# Editing a nanobody against a pentatricopeptide repeat protein

The target is a pentatricopeptide repeat-containing protein from Pentapetalae.

Target sequence: MKTIFEEIEIAKRQYGKLNTIVMNAVLEACVHCGDIDSALRIFDQMSKPESCGVDGVTYGTLLKGLGEARRIDEAFQLLESIEQGIAVGSPKLSAPLICGLLNALIEAGDLRRANGLLARYGFVLHEGGSPSILLYNLLMKGYISTGFPQTALTVHEEILRQGLNPDRLTYNTLIFACVKTEKLDAAMLFF

Starting nanobody, numbered sequentially rather than by an antibody scheme: QVQLVESGGGLVQAGGSLRLSCAASGSIFGLNHVGWYRQAPGKQRELVAVISRDGSTYYADSVEGRSTISSDNAKNTVYLQLSSLKPEDTAVYYCNALLIRLGPDPIIGQYWGQGTQVTVSS

Structure prediction before any mutation:
Amino acid sequence: MKTIFEEIEIAKRQYGKLNTIVMNAVLEACVHCGDIDSALRIFDQMSKPESCGVDGVTYGTLLKGLGEARRIDEAFQLLESIEQGIAVGSPKLSAPLICGLLNALIEAGDLRRANGLLARYGFVLHEGGSPSILLYNLLMKGYISTGFPQTALTVHEEILRQGLNPDRLTYNTLIFACVKTEKLDAAMLFF
Amino acid sequence: QVQLVESGGGLVQAGGSLRLSCAASGSIFGLNHVGWYRQAPGKQRELVAVISRDGSTYYADSVEGRSTISSDNAKNTVYLQLSSLKPEDTAVYYCNALLIRLGPDPIIGQYWGQGTQVTVSS
Repeated sequence: MKTIFEEIEIAKRQYGKLNTIVMNAVLEACVHCGDIDSALRIFDQMSKPESCGVDGVTYGTLLKGLGEARRIDEAFQLLESIEQGIAVGSPKLSAPLICGLLNALIEAGDLRRANGLLARYGFVLHEGGSPSILLYNLLMKGYISTGFPQTALTVHEEILRQGLNPDRLTYNTLIFACVKTEKLDAAMLFF
Repeated sequence: QVQLVESGGGLVQAGGSLRLSCAASGSIFGLNHVGWYRQAPGKQRELVAVISRDGSTYYADSVEGRSTISSDNAKNTVYLQLSSLKPEDTAVYYCNALLIRLGPDPIIGQYWGQGTQVTVSS
């Protein structure tokens, strides 16, 4: 028989998780609008002991937002705090966390820091014991956007060699790479 | 281009120790990461340990405290020492190497060995 105290604790956990999801959406909206300062204030409110708490999605959105705002030192400090286990909410290093910052660096053309991120944290991109299609899609995007579409086609060969299943984003990226390398007949194979 | 060959697997009793070797055909000094993964029957492949170019290491929770990964650049070899072996450590162990660089001289390479069987009897 459940006691009234047990029912209260169950409700607190359920509503707390829901509020984190809602606040993560607000935080993402702030980042999307380029307002990283509001996102950081929301993060501070979420982090308070009496509040809903933060999770891996929270940190992923912040890292993306810091990267897009060109606040790179703060982004790496946040990653270091997660790596050291002192970050609020005890998040783990994960592929989504790294990909958020990596994508922002690639879009900004900051290849030095993108390479640094890969050199230090790239091993996380194999969580679950398998190469991630997300990693390869992001690398293909990065090679195309930095003027190396032929290398992006080589990444596709690696996807196939690893036995991964290309998704819609993979094919759209491949078509774009073929256009950039004037390989239109190869692009038509992906329609 | 890097080819990886694992060795050192075999049958070992619970509580025992084993050292796995991953020999590379090219220099491992410039690789971002060299690591060990394992796959038990009917399970997904999982990370065991990684050593990065700067010498830093990472260990999965399942082997933390009873494993050591190291490299010998002169022999182009990465080692995984496992101790206090348990029957649940039974798996095929794979070596993996990762080299990724964006920019004017781009490199993309992920390489797997063929695997070495480790069987831990109770």

All structures and outcomes here are computed predictions, not measurements.

## L102V

The binder's L102, in CDR3, touches target I106, L118 and Y143 and makes a backbone hydrogen bond to N115. Valine leaves predicted binding about the same, so the starting design remains the incumbent, the best so far. V102 keeps the bond but loses the packing; new contacts elsewhere may compensate.

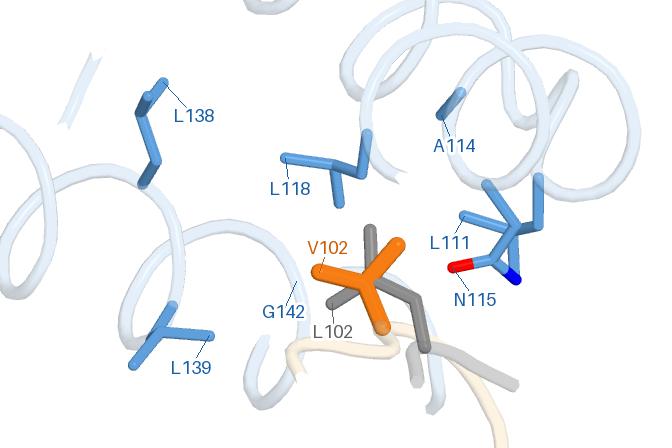
L102V near target N115, L118 and L139, with the old side chain gray, the new one orange and target residues blue. In every panel, a dashed line is a polar contact in that particular model; the discussion ignores those that don't recur across predictions.

## I107L

Binder I107, also in CDR3, forms a backbone hydrogen bond with target Y143. The leucine variant scores about level and is not kept. The bond survives, probably because it depends little on side-chain shape.

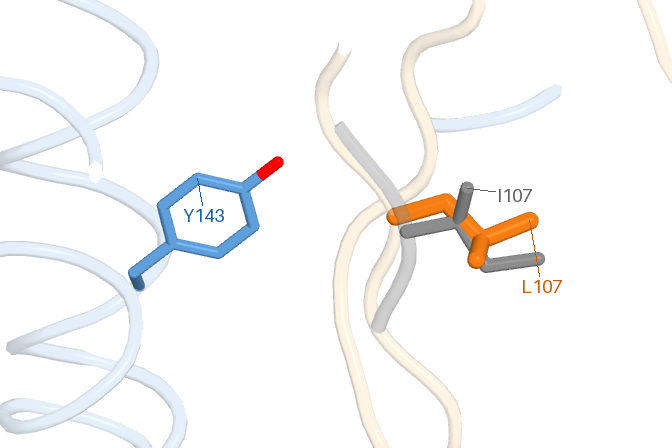
I107L beside target Y143.

## Q110M

In CDR3, Q110 hydrogen-bonds to target H126, touches P131 and makes a backbone hydrogen bond to R161. With methionine the modelled interaction gets stronger, and this variant becomes the incumbent. M110 gives up those bonds to lie against target Y136 and E158. A flexible, nonpolar side chain may suit this surface because it costs less to strip of water than an amide.

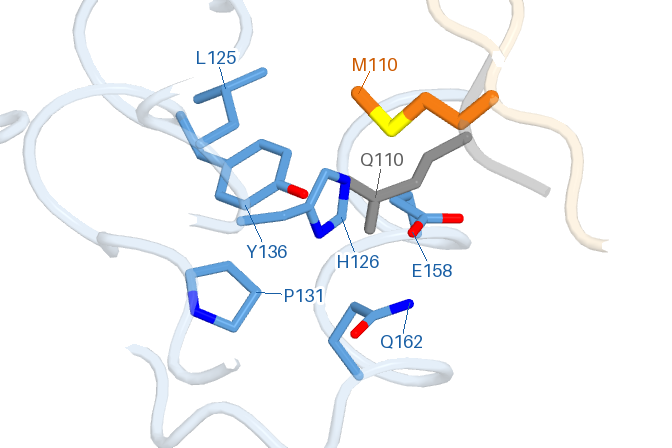
Q110M among target H126, P131, Y136 and E158.

## L98I and P106L

In the incumbent's CDR3, L98 meets target G122 and L125, while P106 meets target Y143 and F148. Together the edits are predicted to boost binding, and both are carried forward.

The pose shifts, placing I98 against target H126 and L106 against target L139 and Y143. Binder Y37 and S52 gain hydrogen bonds to the target backbone at G129 and R120, respectively. The gain may reflect better seating overall; neither edit can be credited alone.

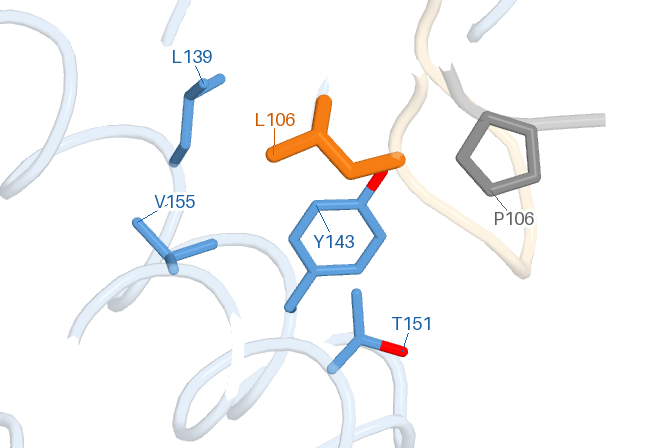
P106L near target L139 and Y143, with the old binder laid onto the new pose.

## S56H and Y58D

In CDR2, S56 grazes target E83 and R120, and Y58 rests on target F123. Predicted binding hardly moves, and the incumbent stays. H56 hydrogen-bonds to target E83 and touches R120 and F123, while binder D58 still reaches target F123. Binder S52 loses its hydrogen bond, however, so gains and losses may cancel.

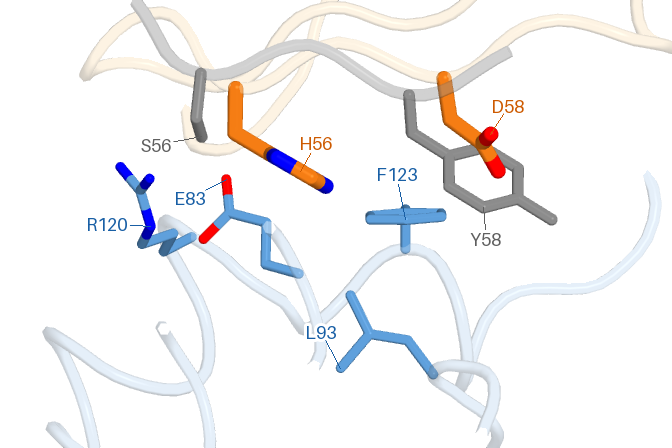
S56H and Y58D with target E83, R120 and F123.

## R53V, R101H and L106S

Binder R53 (CDR2) and R101 (CDR3) only brush target A119 and N115, respectively, whereas binder L106 lies against target L139 and Y143. The variant is inferior by the score and is dropped.

In a shifted pose, V53 has no lasting contact, H101 engages target N115 and Y143, and S106 trades target L139 for a hydrogen bond to T151. That bond may poorly replace hydrophobic packing, though the other edits could also be responsible.

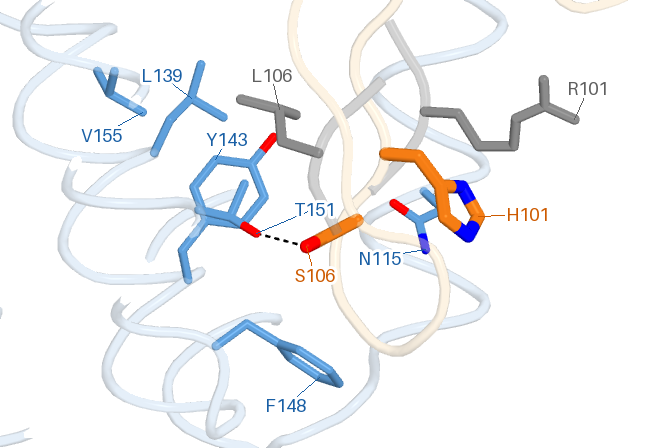
L106S and R101H with target N115, L139, Y143 and T151.

## H33M, D105Y and I108R

H33, in CDR1, hydrogen-bonds to the target backbone at L118, G122 and F123. In CDR3, D105 skims target Y143 and I108 contacts target Y136. This variant is expected to be a far weaker binder and is discarded. No reliable pose emerges, so contacts cannot explain the result. Methionine cannot reproduce histidine's hydrogen bonds, and arginine brings charge to a nonpolar contact; either might contribute.

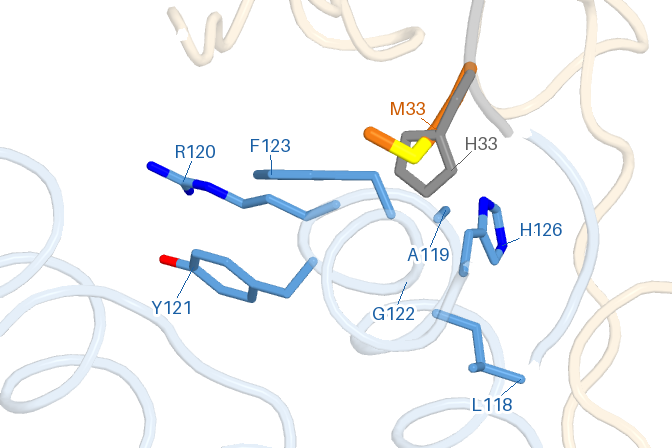
H33M near target L118, G122 and F123, with the variant laid onto the earlier design's pose.

## R53H and L106A

Binder R53 lies at the edge of target A119, and binder L106 covers target L139 and Y143. The modelled interaction gets weaker, leaving the incumbent in place. H53 stays peripheral, while A106 retains only target Y143. Lost hydrophobic bulk at 106 is the likelier cause, although it is not isolated.

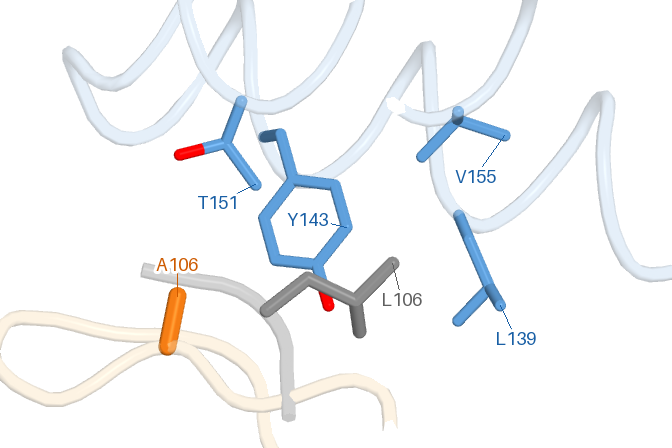
L106A with target L139 and Y143.

## N96D and G103R

In CDR3, N96 hydrogen-bonds to the backbone of target G129, and G103 makes a backbone hydrogen bond to target Y143. The pair is predicted to diminish binding sharply and is rejected. There is no dependable pose to interpret. Possibly aspartate lacks a needed hydrogen-bond donor, or arginine disturbs a loop shape that glycine permits.

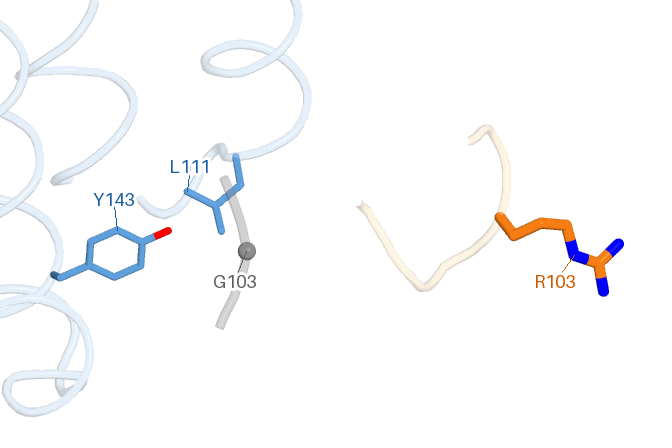
G103R near target L111 and Y143, with the variant laid onto the earlier design's pose.

## S56T

Binder S56 makes only glancing contact with target E83 and R120. Threonine scores much the same and is not adopted. It settles against target E83, but binder S52 loses its bond to target R120, perhaps offsetting the added packing.

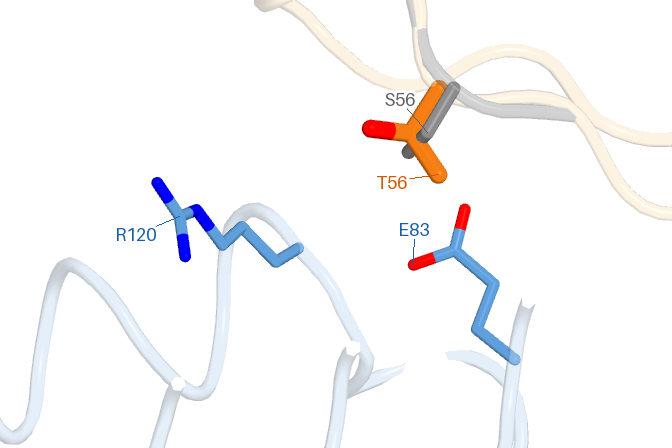
S56T beside target E83 and R120.

## S52Y

S52, in CDR2, sits against target R120 and hydrogen-bonds to its backbone. With tyrosine the modelled interaction gets much weaker, so serine stays. Y52 keeps the bond and adds contact with target F123, but binder H33 loses its bonds to target L118 and F123 while gaining one to A119. The large ring probably crowds this region, unsettling its neighbours.

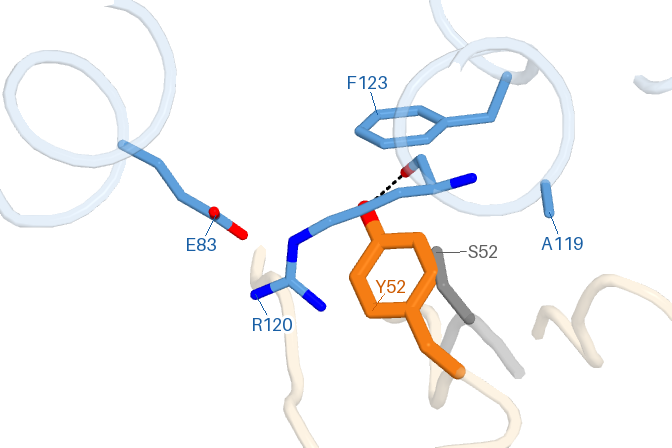
S52Y with target A119, R120 and F123.

## H33N, D54T and S56T

Binder H33 bonds to the target backbone at L118, G122 and F123. In CDR2, D54 forms a salt bridge with target R120, and S56 scarcely reaches target E83 and R120. The variant is superior by the score and becomes the incumbent.

N33 touches target F123 and hydrogen-bonds to H126. T54 stays against target R120 without the salt bridge, and T56 hydrogen-bonds to target E83 while touching Y121 and F123. Compact polar residues may fit this surface more closely. Since S56T alone made little difference, the gain seems to need at least one of the other edits.

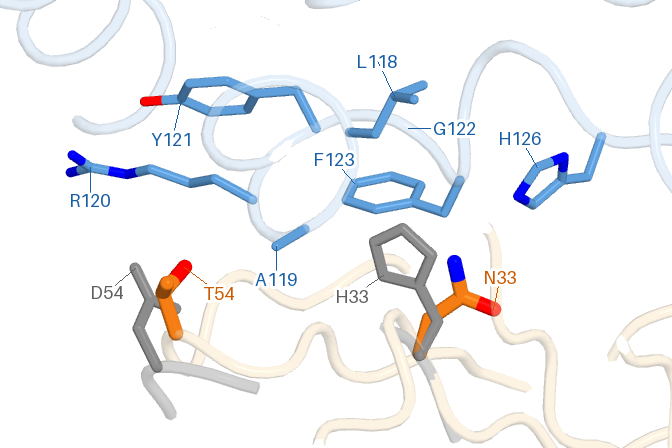
H33N and D54T with target R120, F123 and H126.

## I100V

In CDR3, I100 lightly contacts target N115, L118, H126, P131 and L135. Predicted binding is essentially unchanged with valine, and isoleucine is retained. V100 sits just as loosely, suggesting that the removed carbon contributes little.

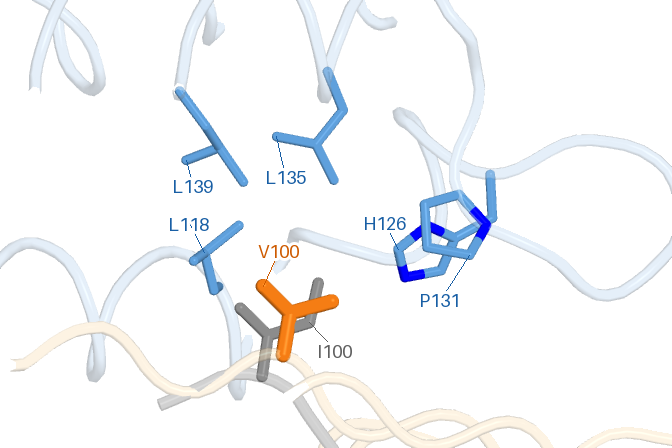
I100V among target L118, H126, P131 and L135.

## I98P

Binder I98 nestles against target H126, G129 and S130. Proline is predicted to diminish binding greatly and is rejected. P98 keeps only target H126, and binder Y37 and S52 lose their bonds to the target backbone. Proline restricts the main chain and lacks an amide hydrogen, so it may distort the base of CDR3.

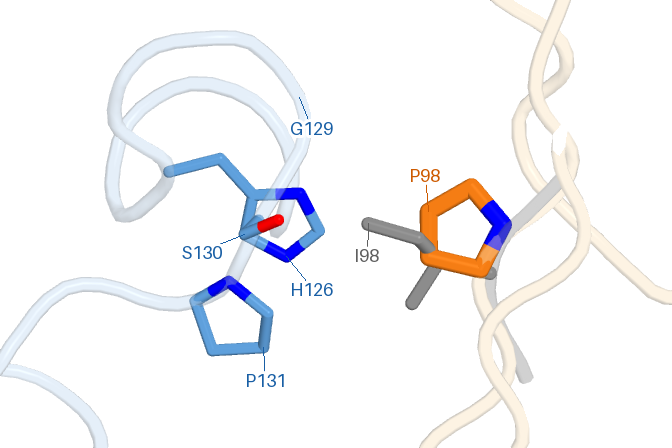
I98P with target H126, G129 and S130.

## R53Q and P104A

Binder R53 now shares a backbone-to-backbone hydrogen bond with target A119, while P104, in CDR3, grazes target F148 and T151. The variant roughly ties with the incumbent, which stays. Q53 preserves the bond and A104 makes no lasting contact, so neither original side chain appears essential.

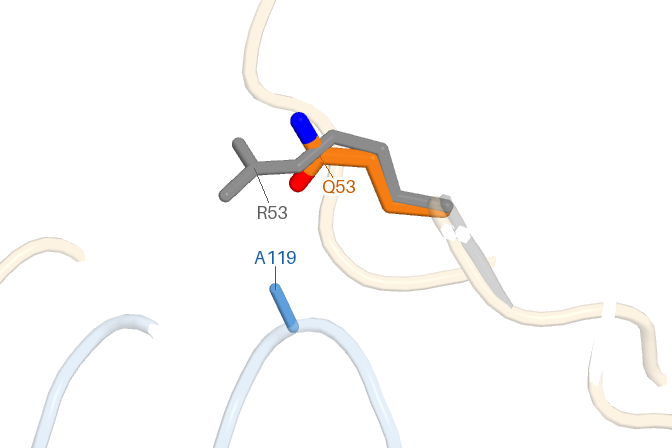
R53Q beside target A119.

## N33H, S52V and L102F

Binder N33 hydrogen-bonds to target H126, and binder S52 to the backbone of target R120. Binder L102 contacts target I106, N115, L118 and L139. The result is expected to be a weaker binder and is set aside.

H33 keeps the bond to target H126, but V52, lacking a hydroxyl, loses its bond. F102 leaves target L118 and reaches L111 and Y143. The loss at 52 is a plausible cause, though these edits cannot be separated.

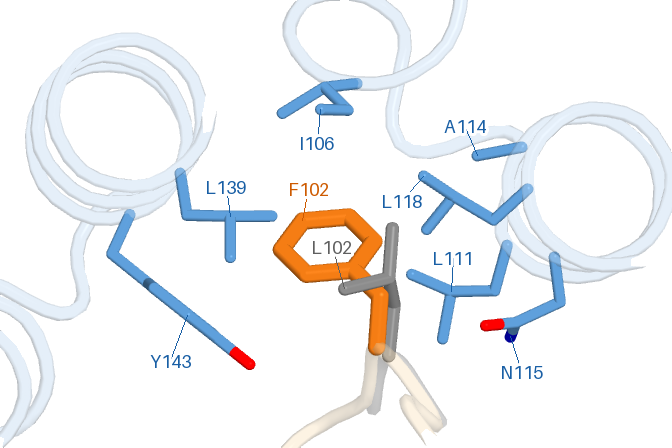
L102F among target I106, L111, L118, L139 and Y143.

## S52Q, R53D and I98F

Binder S52 and R53 bond to the target backbone at R120 and A119, and binder I98 touches target H126, G129 and S130. This variant is far inferior by the score and is dropped. Q52 keeps its bond, but D53 disengages and F98 retains only target H126. Binder Y37 and T56 also lose hydrogen bonds. Extra bulk at 52 or 98 may prevent close seating, and the charge reversal at 53 could contribute.

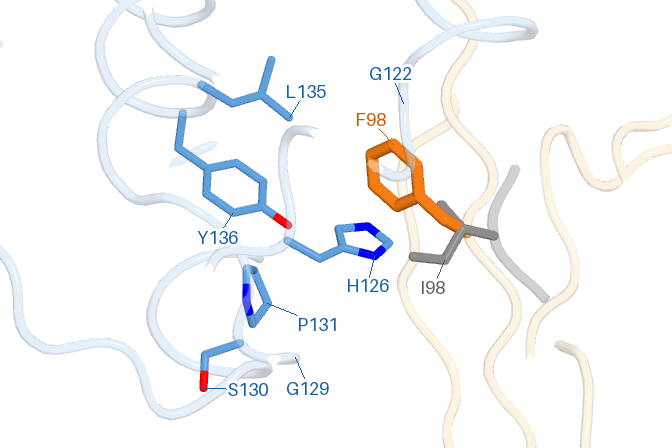
I98F with target H126, G129 and S130.

## L106M

Binder L106 rests on target L139 and Y143. With methionine the modelled interaction holds steady, and leucine stays. M106 keeps target Y143 and exchanges L139 for V155, suggesting that a sizeable nonpolar side chain matters more than its exact partners.

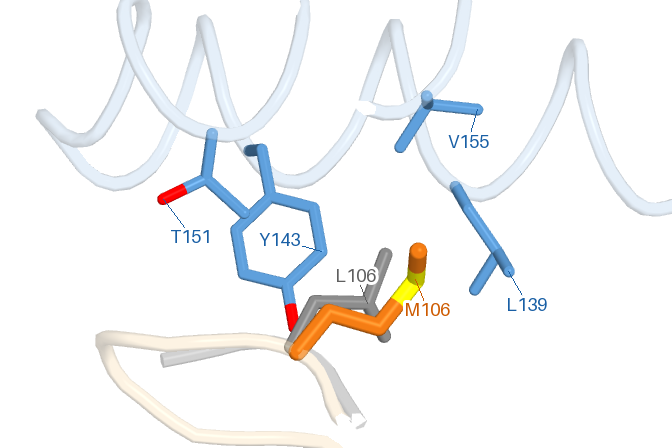
L106M with target L139, Y143 and V155.

## What this target wants from a binder

The best design carries H33N, D54T, S56T, L98I, P106L and Q110M. Its interface is confidently modelled, and it is expected to be a far stronger binder than the start.

Final sequence: QVQLVESGGGLVQAGGSLRLSCAASGSIFGLNNVGWYRQAPGKQRELVAVISRTGTTYYADSVEGRSTISSDNAKNTVYLQLSSLKPEDTAVYYCNAILIRLGPDLIIGMYWGQGTQVTVSS

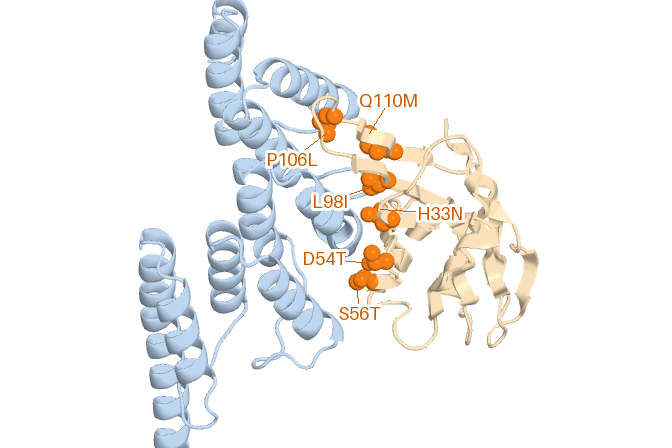
The final complex, with the target pale blue, the binder pale orange and side chains that differ from the start as orange spheres.

Around target A119 to H126 and nearby E83, the predictions favor compact polar binder residues: N33, S52, T54 and T56. The evidence is most direct for a small residue at 52, since the others arrived together. Binder Y37, in the framework, and N96 supply hydrogen bonds to the backbone of target G129.

In CDR3, the predictions favor nonpolar side chains: isoleucine at 98 against target H126, G129 and S130, leucine or methionine at 106 against target Y143, and methionine at 110. Only Q110M improves the score as a lone edit, and its final partners are target S130, P131 and Q162. Binder positions 100, 102 and 107 tolerate the conservative aliphatic swaps tried.

The clearest things to avoid are tyrosine at 52 and proline at 98. Combined edits also caution against shrinking 106 or adding charge at 96, 103 or 108. Throughout, a new contact is no guarantee of better predicted binding, particularly when hydrogen bonds elsewhere are lost.